The target is HNS binding protein: MAITKRVRVTFDSKFVASTDDINEFTKVLVGYSKRFMAGDNTLKGDEMALAEMAAKEGVEAAVALSIKMAYSKAIKSELSDDYVTVSNIRVEIKQ

The starting antibody Fv, with its heavy (HC) and light (LC) chains each numbered sequentially: VH: QVQLVQSGAEVKKPGASVKVSCKAFGYTSTNDVAHWVRQAPGQGLEWVGWIFMDNGMTRYAQKFQGRVTMTRDTSISTAYMELSRLRSDDTAVYYCARYYIGFPGLEGEYWGQGTMVTVSS VL: DIQMTQSPSSVSASVGDRVTIACQASQSIDDDLNWYQQRPGKAPQLLIYKADSLDSGVPSRFSGSGSGTDFTLTINSLQPEDFATYYCQQYYRVPRTFGGGTKLEIK

Modelled complex:
Amino acid sequence: MAITKRVRVTFDSKFVASTDDINEFTKVLVGYSKRFMAGDNTLKGDEMALAEMAAKEGVEAAVALSIKMAYSKAIKSELSDDYVTVSNIRVEIKQ
Amino acid sequence: QVQLVQSGAEVKKPGASVKVSCKAFGYTSTNDVAHWVRQAPGQGLEWVGWIFMDNGMTRYAQKFQGRVTMTRDTSISTAYMELSRLRSDDTAVYYCARYYIGFPGLEGEYWGQGTMVTVSS
Amino acid sequence: DIQMTQSPSSVSASVGDRVTIACQASQSIDDDLNWYQQRPGKAPQLLIYKADSLDSGVPSRFSGSGSGTDFTLTINSLQPEDFATYYCQQYYRVPRTFGGGTKLEIK
Repeated sequence: MAITKRVRVTFDSKFVASTDDINEFTKVLVGYSKRFMAGDNTLKGDEMALAEMAAKEGVEAAVALSIKMAYSKAIKSELSDDYVTVSNIRVEIKQ
Repeated sequence: QVQLVQSGAEVKKPGASVKVSCKAFGYTSTNDVAHWVRQAPGQGLEWVGWIFMDNGMTRYAQKFQGRVTMTRDTSISTAYMELSRLRSDDTAVYYCARYYIGFPGLEGEYWGQGTMVTVSS
Repeated sequence: DIQMTQSPSSVSASVGDRVTIACQASQSIDDDLNWYQQRPGKAPQLLIYKADSLDSGVPSRFSGSGSGTDFTLTINSLQPEDFATYYCQQYYRVPRTFGGGTKLEIK
């Protein structure tokens, strides 16, 4: 007899990035934009989303989006197992 | 830039325990997952488990559940793996691999040099 | 657990050859697959992540493809430094599992 239950889990985490990390990320974002304008068909959706966010809302918004993306990927891969499928991941940035 | 240095080789008798360390240099963030992977002589790679440096959360492969404990000391950027009730088939090189969760272009996977653990009578 | 099956277990090839290595997952892992190179006496090094993305500093003669259950690593124009053992690894879910490895030897 099989049992399926829906579970919600919430936890806090601290993300730390230096000024140098932010500066290097900005260079990466510029690179994505250059590849897009050059018609690079290998540019992935996440890379596009980050470049667009930076262009429309600024680097700080792109940083926040990148953090959400990084945590979502890590949570999915590191917590999923034979019994648990992790889905509907929501990451909130708090001040 | 980032370098992982593991503790030195160990020779143990069956039934003993071993604790291997993995210290990061050139990076002090806790935004990484430390994976432990072992390789018996002449064999392939086997995942042992991971620890999240931020909060100490762990996941272990079923094979090691009950015999492995992973801990960390964030003040010295060091991850630890302790394996107890050693037996001869635990003889292997134990690697730490640390994956830094972060921005694209700054994400990276780094491997320690490996620690040989020999279990013999 | 997701079983990863690699083929072949060994390959003999010459400098300049093109080599392909296959990796099959026992169930879909989307594109959550890494390829590693391990030279004798050294730690593994990441070559390709997310099935087809080259890690920083990896020569363009390496490429990866596939999604779901079937994946391929291709090495074009083999160089002397490419003779090593290659492993695939899924990171779709815990436990992370490796293929059995493919030893690439000089002919």

Every structure and effect described here is a model's prediction, untested at the bench.

## Mutant 1: HC 50 and LC 96

HC W50→Y + LC R96→K is predicted to be deleterious relative to the starting design, our first incumbent. The tryptophan lies against target E78 and L79 and hydrogen-bonds to E78, while the arginine forms a salt bridge with that same glutamate. Both swaps look conservative, but the model cannot place the mutant reliably, so its new contacts are unknown.

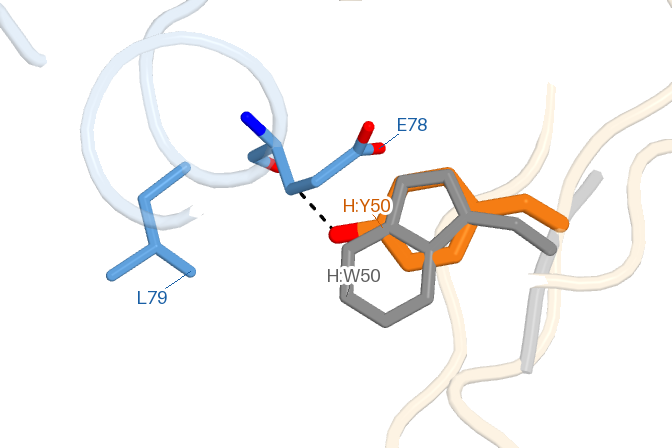
HC W50→Y beside target E78 and L79, with the old side chain in gray, the new one in orange and target residues in blue. Here and below, any dashes link polar atoms that lie close in one sampled model; the text counts only contacts that most of the models share.

## Mutant 2: HC 50 and 59

HC W50→H + HC R59→L is expected to hurt. HC R59 hydrogen-bonds to the backbone of target E78 and L79 and pairs with target D81. No dependable structure emerges, but a leucine side chain can do neither job, and histidine offers less packing surface than tryptophan.

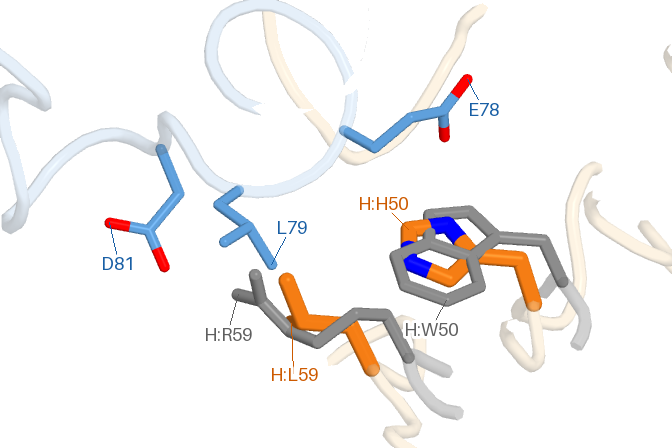
HC R59→L and HC W50→H near target E78, L79 and D81.

## Mutant 3: HC 35 and 103

With HC H35→E + HC F103→N, the antibody is far less likely to bind, by the model. HC F103, in CDR-H3, sits in a largely hydrophobic target pocket that includes F15, I22, F25, V63 and I67, while HC H35 grazes target E78. The mutant's placement is uncertain. A polar amide in a greasy pocket and an acid beside a glutamate are both plausible liabilities.

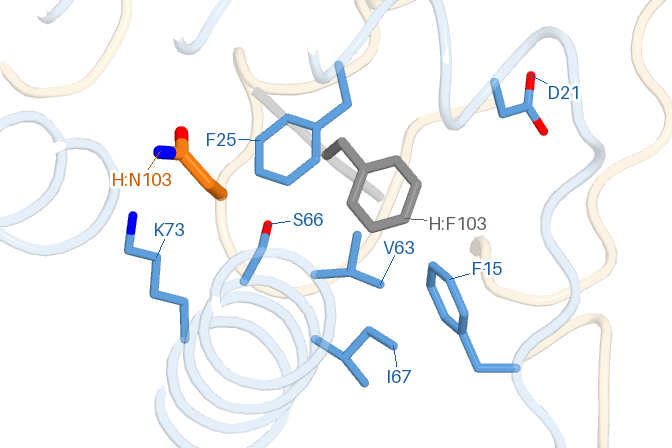
HC F103→N overlaid on the incumbent's pose, among target F15, F25, V63 and I67.

## Mutant 4: LC 92 and 93

LC Y92→N + LC R93→H is computed to be unfavorable. In CDR-L3, the tyrosine only skims the target, but the arginine rests along the target's S80–D82 loop and forms a salt bridge with D82. Losing that positive charge may be the cost, though there is no trustworthy pose to check.

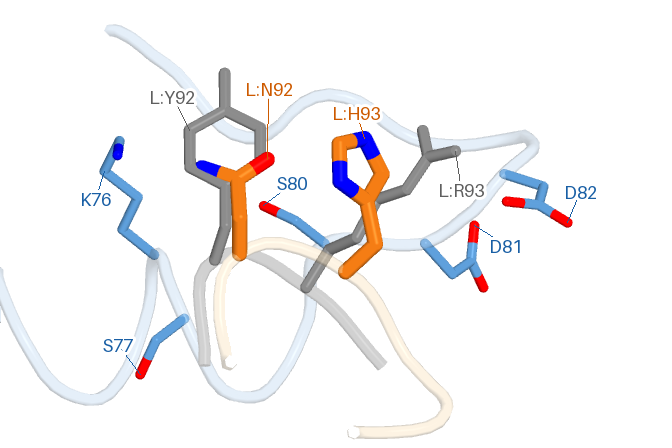
LC R93→H and LC Y92→N overlaid on the incumbent's pose, near target K76, S80, D81 and D82.

## Mutant 5: HC 104 and 106

HC P104→L + HC L106→K is predicted to diminish binding. The proline touches target F25, L50 and S66, and HC L106 leans on target D21 and E24. Lysine might seem a natural partner for those acids, but the model settles on no clear arrangement, leaving the result unexplained.

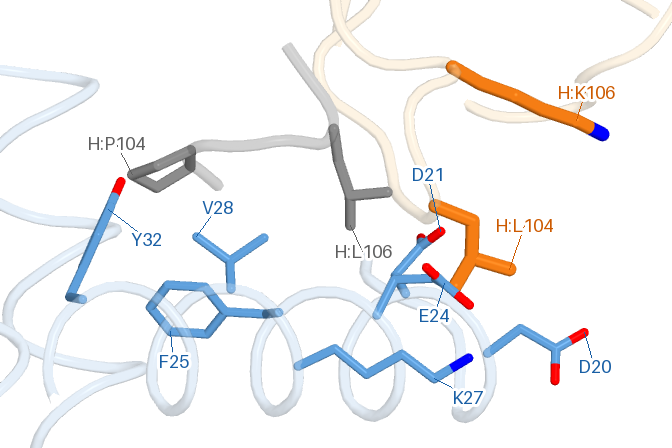
HC P104→L and HC L106→K overlaid on the incumbent's pose, near target D21, E24, F25 and V28.

## Mutant 6: HC 103 and 106

HC F103→L + HC L106→P is predicted to be beneficial, and becomes the incumbent. The smaller HC L103 reaches less of the pocket but keeps hydrophobic contact with target F15, F25 and V63. HC P106 stays against target E24 and lets go of D21. Elsewhere, HC H35 and HC Y99 gain hydrogen bonds to target E78, with the tyrosine also packing against it. The benefit may come from CDR-H3 reseating, and neither swap can claim it alone.

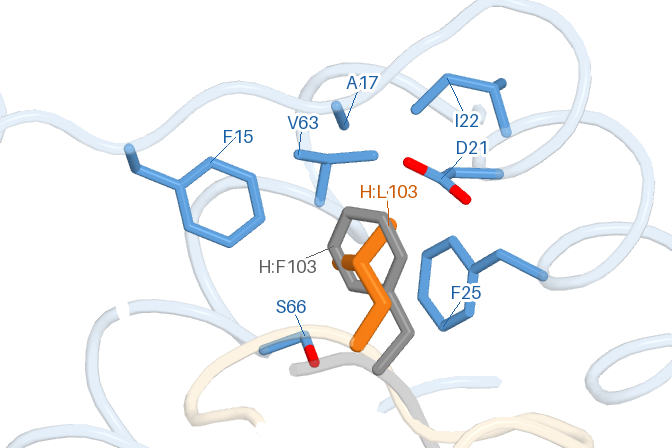
HC F103→L among target F15, I22, F25 and V63.

## Mutant 7: HC 34 and 100

HC A34→V + HC Y100→R is expected to help, and both swaps are carried forward. HC Y100 has no lasting contact with the target, whereas arginine forms a salt bridge with target D21, an acid at the pocket's edge. That is the visible candidate for the gain, which comes even as HC Y99 stops packing against target E78. HC 34 makes no steady contact in either form, though valine could act indirectly.

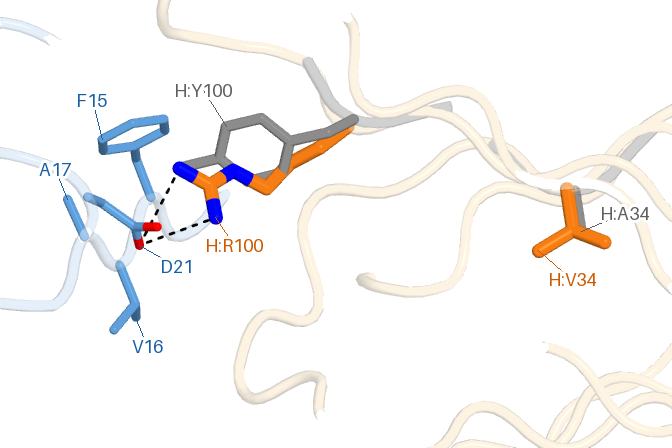
HC Y100→R and HC A34→V, with target F15, V16, A17 and D21.

## Mutant 8: HC 104 and 108

HC P104→L + HC G108→P is predicted to boost binding, giving a new incumbent. Leucine keeps the old proline's contacts with target F25 and V28 but drops L50, and HC 108 has no steady target partner before or after.

The wider interface shifts. HC F52 meets target S13, HC N55 hydrogen-bonds to the backbone of target D12, and HC Y99 packs against target E78 again. Hydrogen bonds from HC W50 and HC G102 disappear, as does a salt bridge between LC D52 and target K44. A change in loop shape may be responsible. HC P104→L also appears in the unfavorable mutant 5, so its context seems to matter.

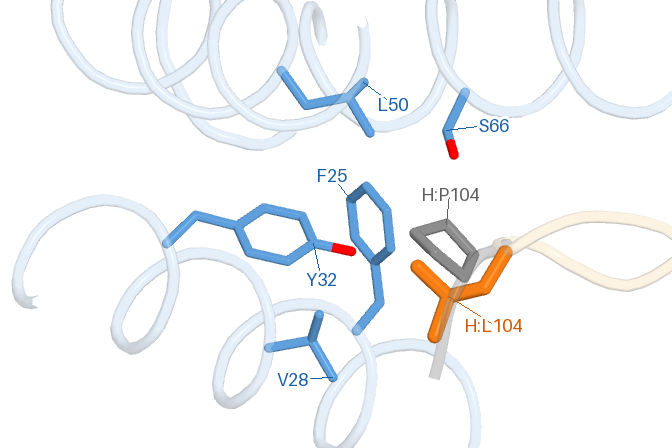
HC P104→L near target F25, V28 and L50.

## Mutant 9: HC 31 and 99

The model computes HC N31→H + HC Y99→F to be strongly unfavorable. Histidine trades the asparagine's hydrogen bonds to target S13 and Y71 for contact with F15. Phenylalanine, lacking tyrosine's hydroxyl, loses both the hydrogen bond and the packing at target E78. These polar links look valuable, although the pair of swaps cannot tell us which matters more.

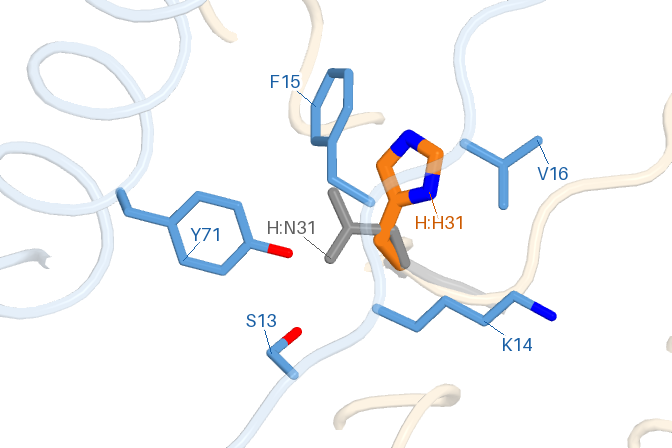
HC N31→H beside target S13, F15 and Y71.

## Mutant 10: HC 103 and 106

HC L103→V + HC P106→D is expected to hurt badly. In the current incumbent, HC L103 reaches target F15, A17, D21, I22, F25 and I67, and the shorter valine retains only F15 and F25 of these. HC P106 now rests on target K73 and A74, but aspartate finds no stable partner despite the nearby lysine. An underfilled pocket and the lost proline could both contribute.

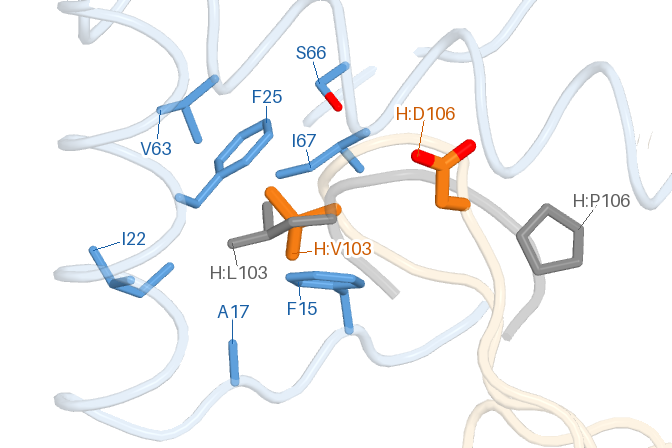
HC L103→V and HC P106→D, with target F15, I22, F25 and I67.

## Mutant 11: HC 103 and LC 94

HC L103→F + LC V94→L is predicted to be neutral, so the incumbent stays. Phenylalanine fills the same pocket, adding target V63 but losing a backbone hydrogen bond to S66. LC L94 preserves valine's packing on target E78 and its main-chain bond to S80. The pocket appears to accept either large hydrophobic residue.

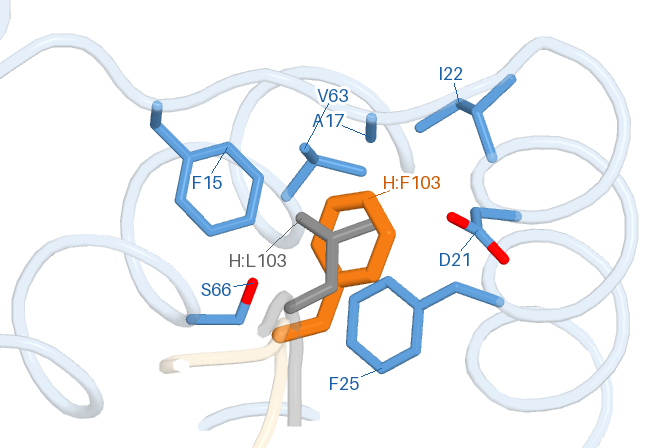
HC L103→F among target F15, F25, V63 and S66.

## Mutant 12: HC 52 and 104

By the model, HC F52→I + HC L104→P is much less likely to bind. Isoleucine loses the ring's contact with target S13, while the restored proline still touches target F25 and V28. Nearby bonds reshuffle: HC H35 releases target E78, and HC W50 moves its hydrogen bond from that residue's backbone to its side chain and leaves target L79. The damage may therefore be partly indirect.

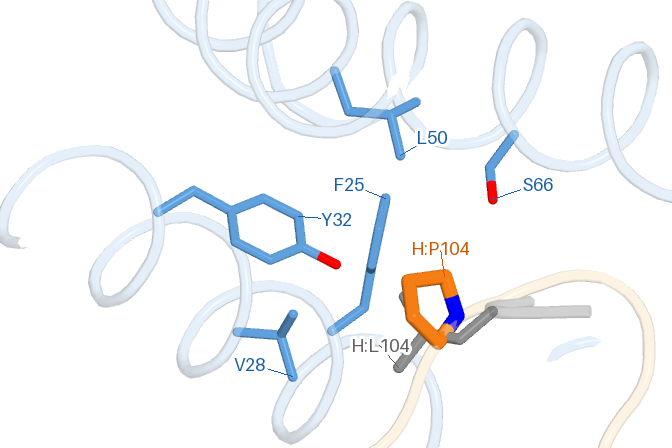
HC L104→P near target F25, V28 and Y32.

## Mutant 13: HC 106 and LC 92

HC P106→E + LC Y92→F is predicted to be deleterious. Proline sits against target K73 and A74, whereas glutamate merely brushes K73. Either ring at LC 92 skims target K76 and S77. LC D52 regains its salt bridge, but HC N55 loses its bond to target D12. As in mutant 10, an acid at HC 106 fails to pair with the lysine, and may sacrifice useful loop rigidity.

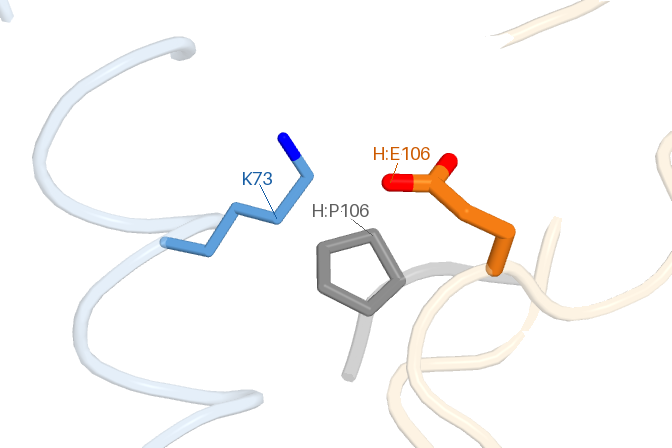
HC P106→E beside target K73, with the incumbent overlaid on the mutant's pose.

## Mutant 14: HC 31 and 50

HC N31→E + HC W50→D is predicted to diminish binding sharply. The asparagine bonds to target S13 and Y71, and the tryptophan covers target E78 and L79. The mutant has no reliable pose, but replacing a large ring with a small acid next to target E78 probably costs packing and adds repulsion.

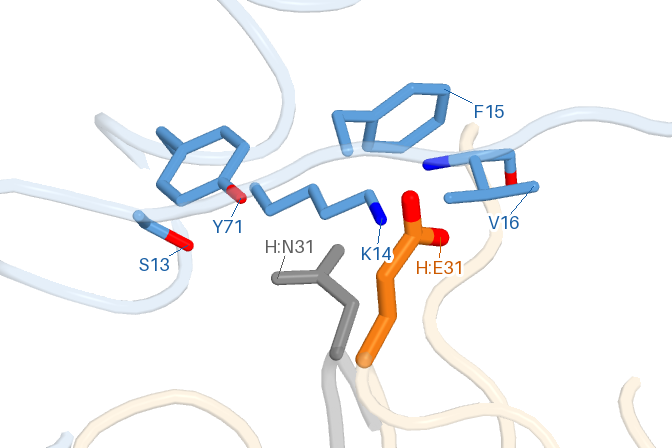
HC N31→E overlaid on the incumbent's pose, near target S13, F15 and Y71.

## Mutant 15: HC 54 and 59

HC D54→G + HC R59→K is expected to make little difference, and is not kept. Glycine gives up the aspartate's hydrogen bonds to target S13 and the K14 backbone. Lysine loses arginine's bond to the backbone of target L79, but still packs there and maintains the salt bridge to D81. This suggests those hydrogen bonds are dispensable, unless one swap offsets the other.

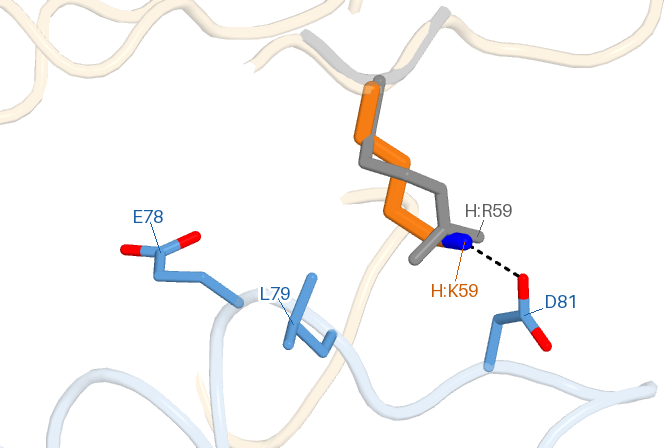
HC R59→K beside target E78, L79 and D81.

## Mutant 16: HC 31 and 50

HC N31→Y + HC W50→N is computed to be unfavorable. Tyrosine leaves target S13 and Y71 to lie against F15 and V16, bonding to the latter's backbone. HC N50 hydrogen-bonds to target E78 but lacks tryptophan's packing. HC F52 shifts from target S13 to E78 and L79, while HC D54 and HC N55 lose their bonds to the target backbone. The new contacts apparently do not repay the old ones.

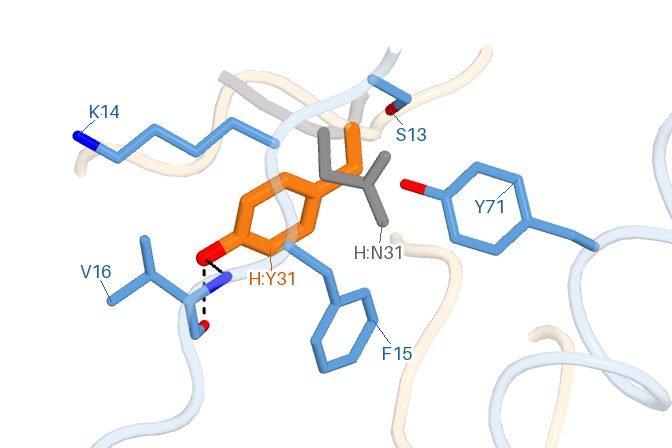
HC N31→Y near target S13, F15, V16 and Y71.

## Mutant 17: LC 91 and 96

LC Y91→D + LC R96→E is predicted to be highly deleterious. LC 91 only grazes target S77 in either form. At LC 96, however, a salt bridge to target E78 becomes a close encounter between two negative charges, and HC H35 also loses its bond to that glutamate. Repulsion is the likeliest explanation, perhaps compounded by the second new acid.

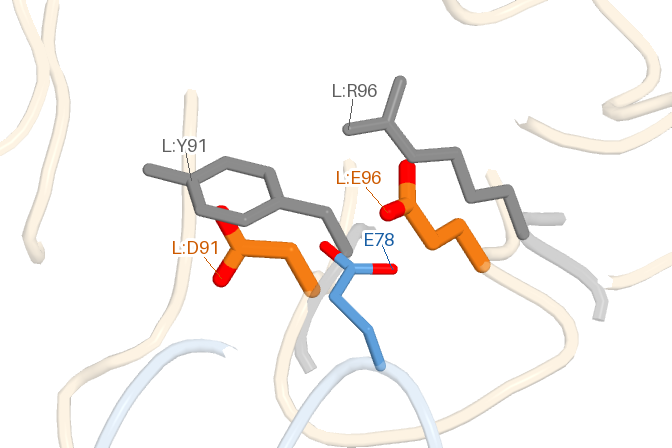
LC R96→E and LC Y91→D, with target E78.

## Mutant 18: HC 102 and LC 91

HC G102→L + LC Y91→R is expected to hurt considerably. Before and after, HC 102 lightly touches target F15 and A70, and LC 91 target S77, so the local contacts do not explain the result. Farther away, new hydrogen bonds form, but the HC F52, HC N55 and HC Y99 contacts gained in mutant 8 vanish.

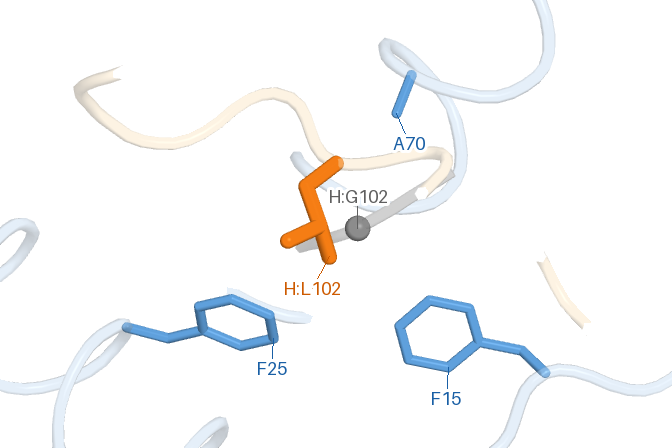
HC G102→L near target F15, F25 and A70.

## What the predictions favor

The best design is mutant 8, which carries HC A34→V + HC Y100→R + HC F103→L + HC P104→L + HC L106→P + HC G108→P. By the model, it is far more likely to bind than the starting antibody, although confidence in its interface is only moderate.

Its sequence: VH: QVQLVQSGAEVKKPGASVKVSCKAFGYTSTNDVVHWVRQAPGQGLEWVGWIFMDNGMTRYAQKFQGRVTMTRDTSISTAYMELSRLRSDDTAVYYCARYRIGLLGPEPEYWGQGTMVTVSS VL: DIQMTQSPSSVSASVGDRVTIACQASQSIDDDLNWYQQRPGKAPQLLIYKADSLDSGVPSRFSGSGSGTDFTLTINSLQPEDFATYYCQQYYRVPRTFGGGTKLEIK

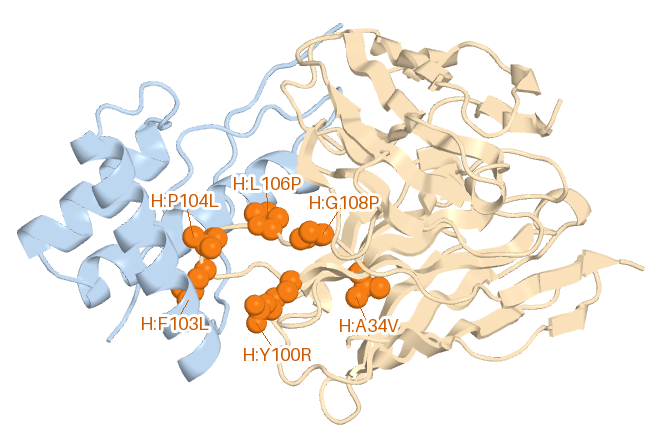
The final complex, with the target in pale blue, the binder in pale orange and side chains that differ from the start as orange spheres.

The predictions favor a binder that holds two sites. One is the hydrophobic pocket around target F15, I22, F25 and I67, which suits leucine or phenylalanine at HC 103. Around it, the favored CDR-H3 places HC L104 on target F25 and V28, HC I101 on target A70, Y71 and A74, and HC R100 against target D21, with prolines at HC 106 and 108.

The other site is target E78 and the acidic loop after it. E78 is best served by hydrogen bonds from HC H35 and HC Y99, the broad ring of HC W50 and the charge of LC R96. Target D81 pairs with arginine or lysine at HC 59, and target D82 with LC R93. Alongside, the small polar HC N31 and aromatic HC F52 engage target S13.

Because the swaps come in pairs, lessons about single positions remain inferences. With that caveat, the predictions argue against small or polar residues at HC 103, charges at HC 106, shrinking HC W50, removing the hydroxyl of HC Y99, and placing acids near target E78.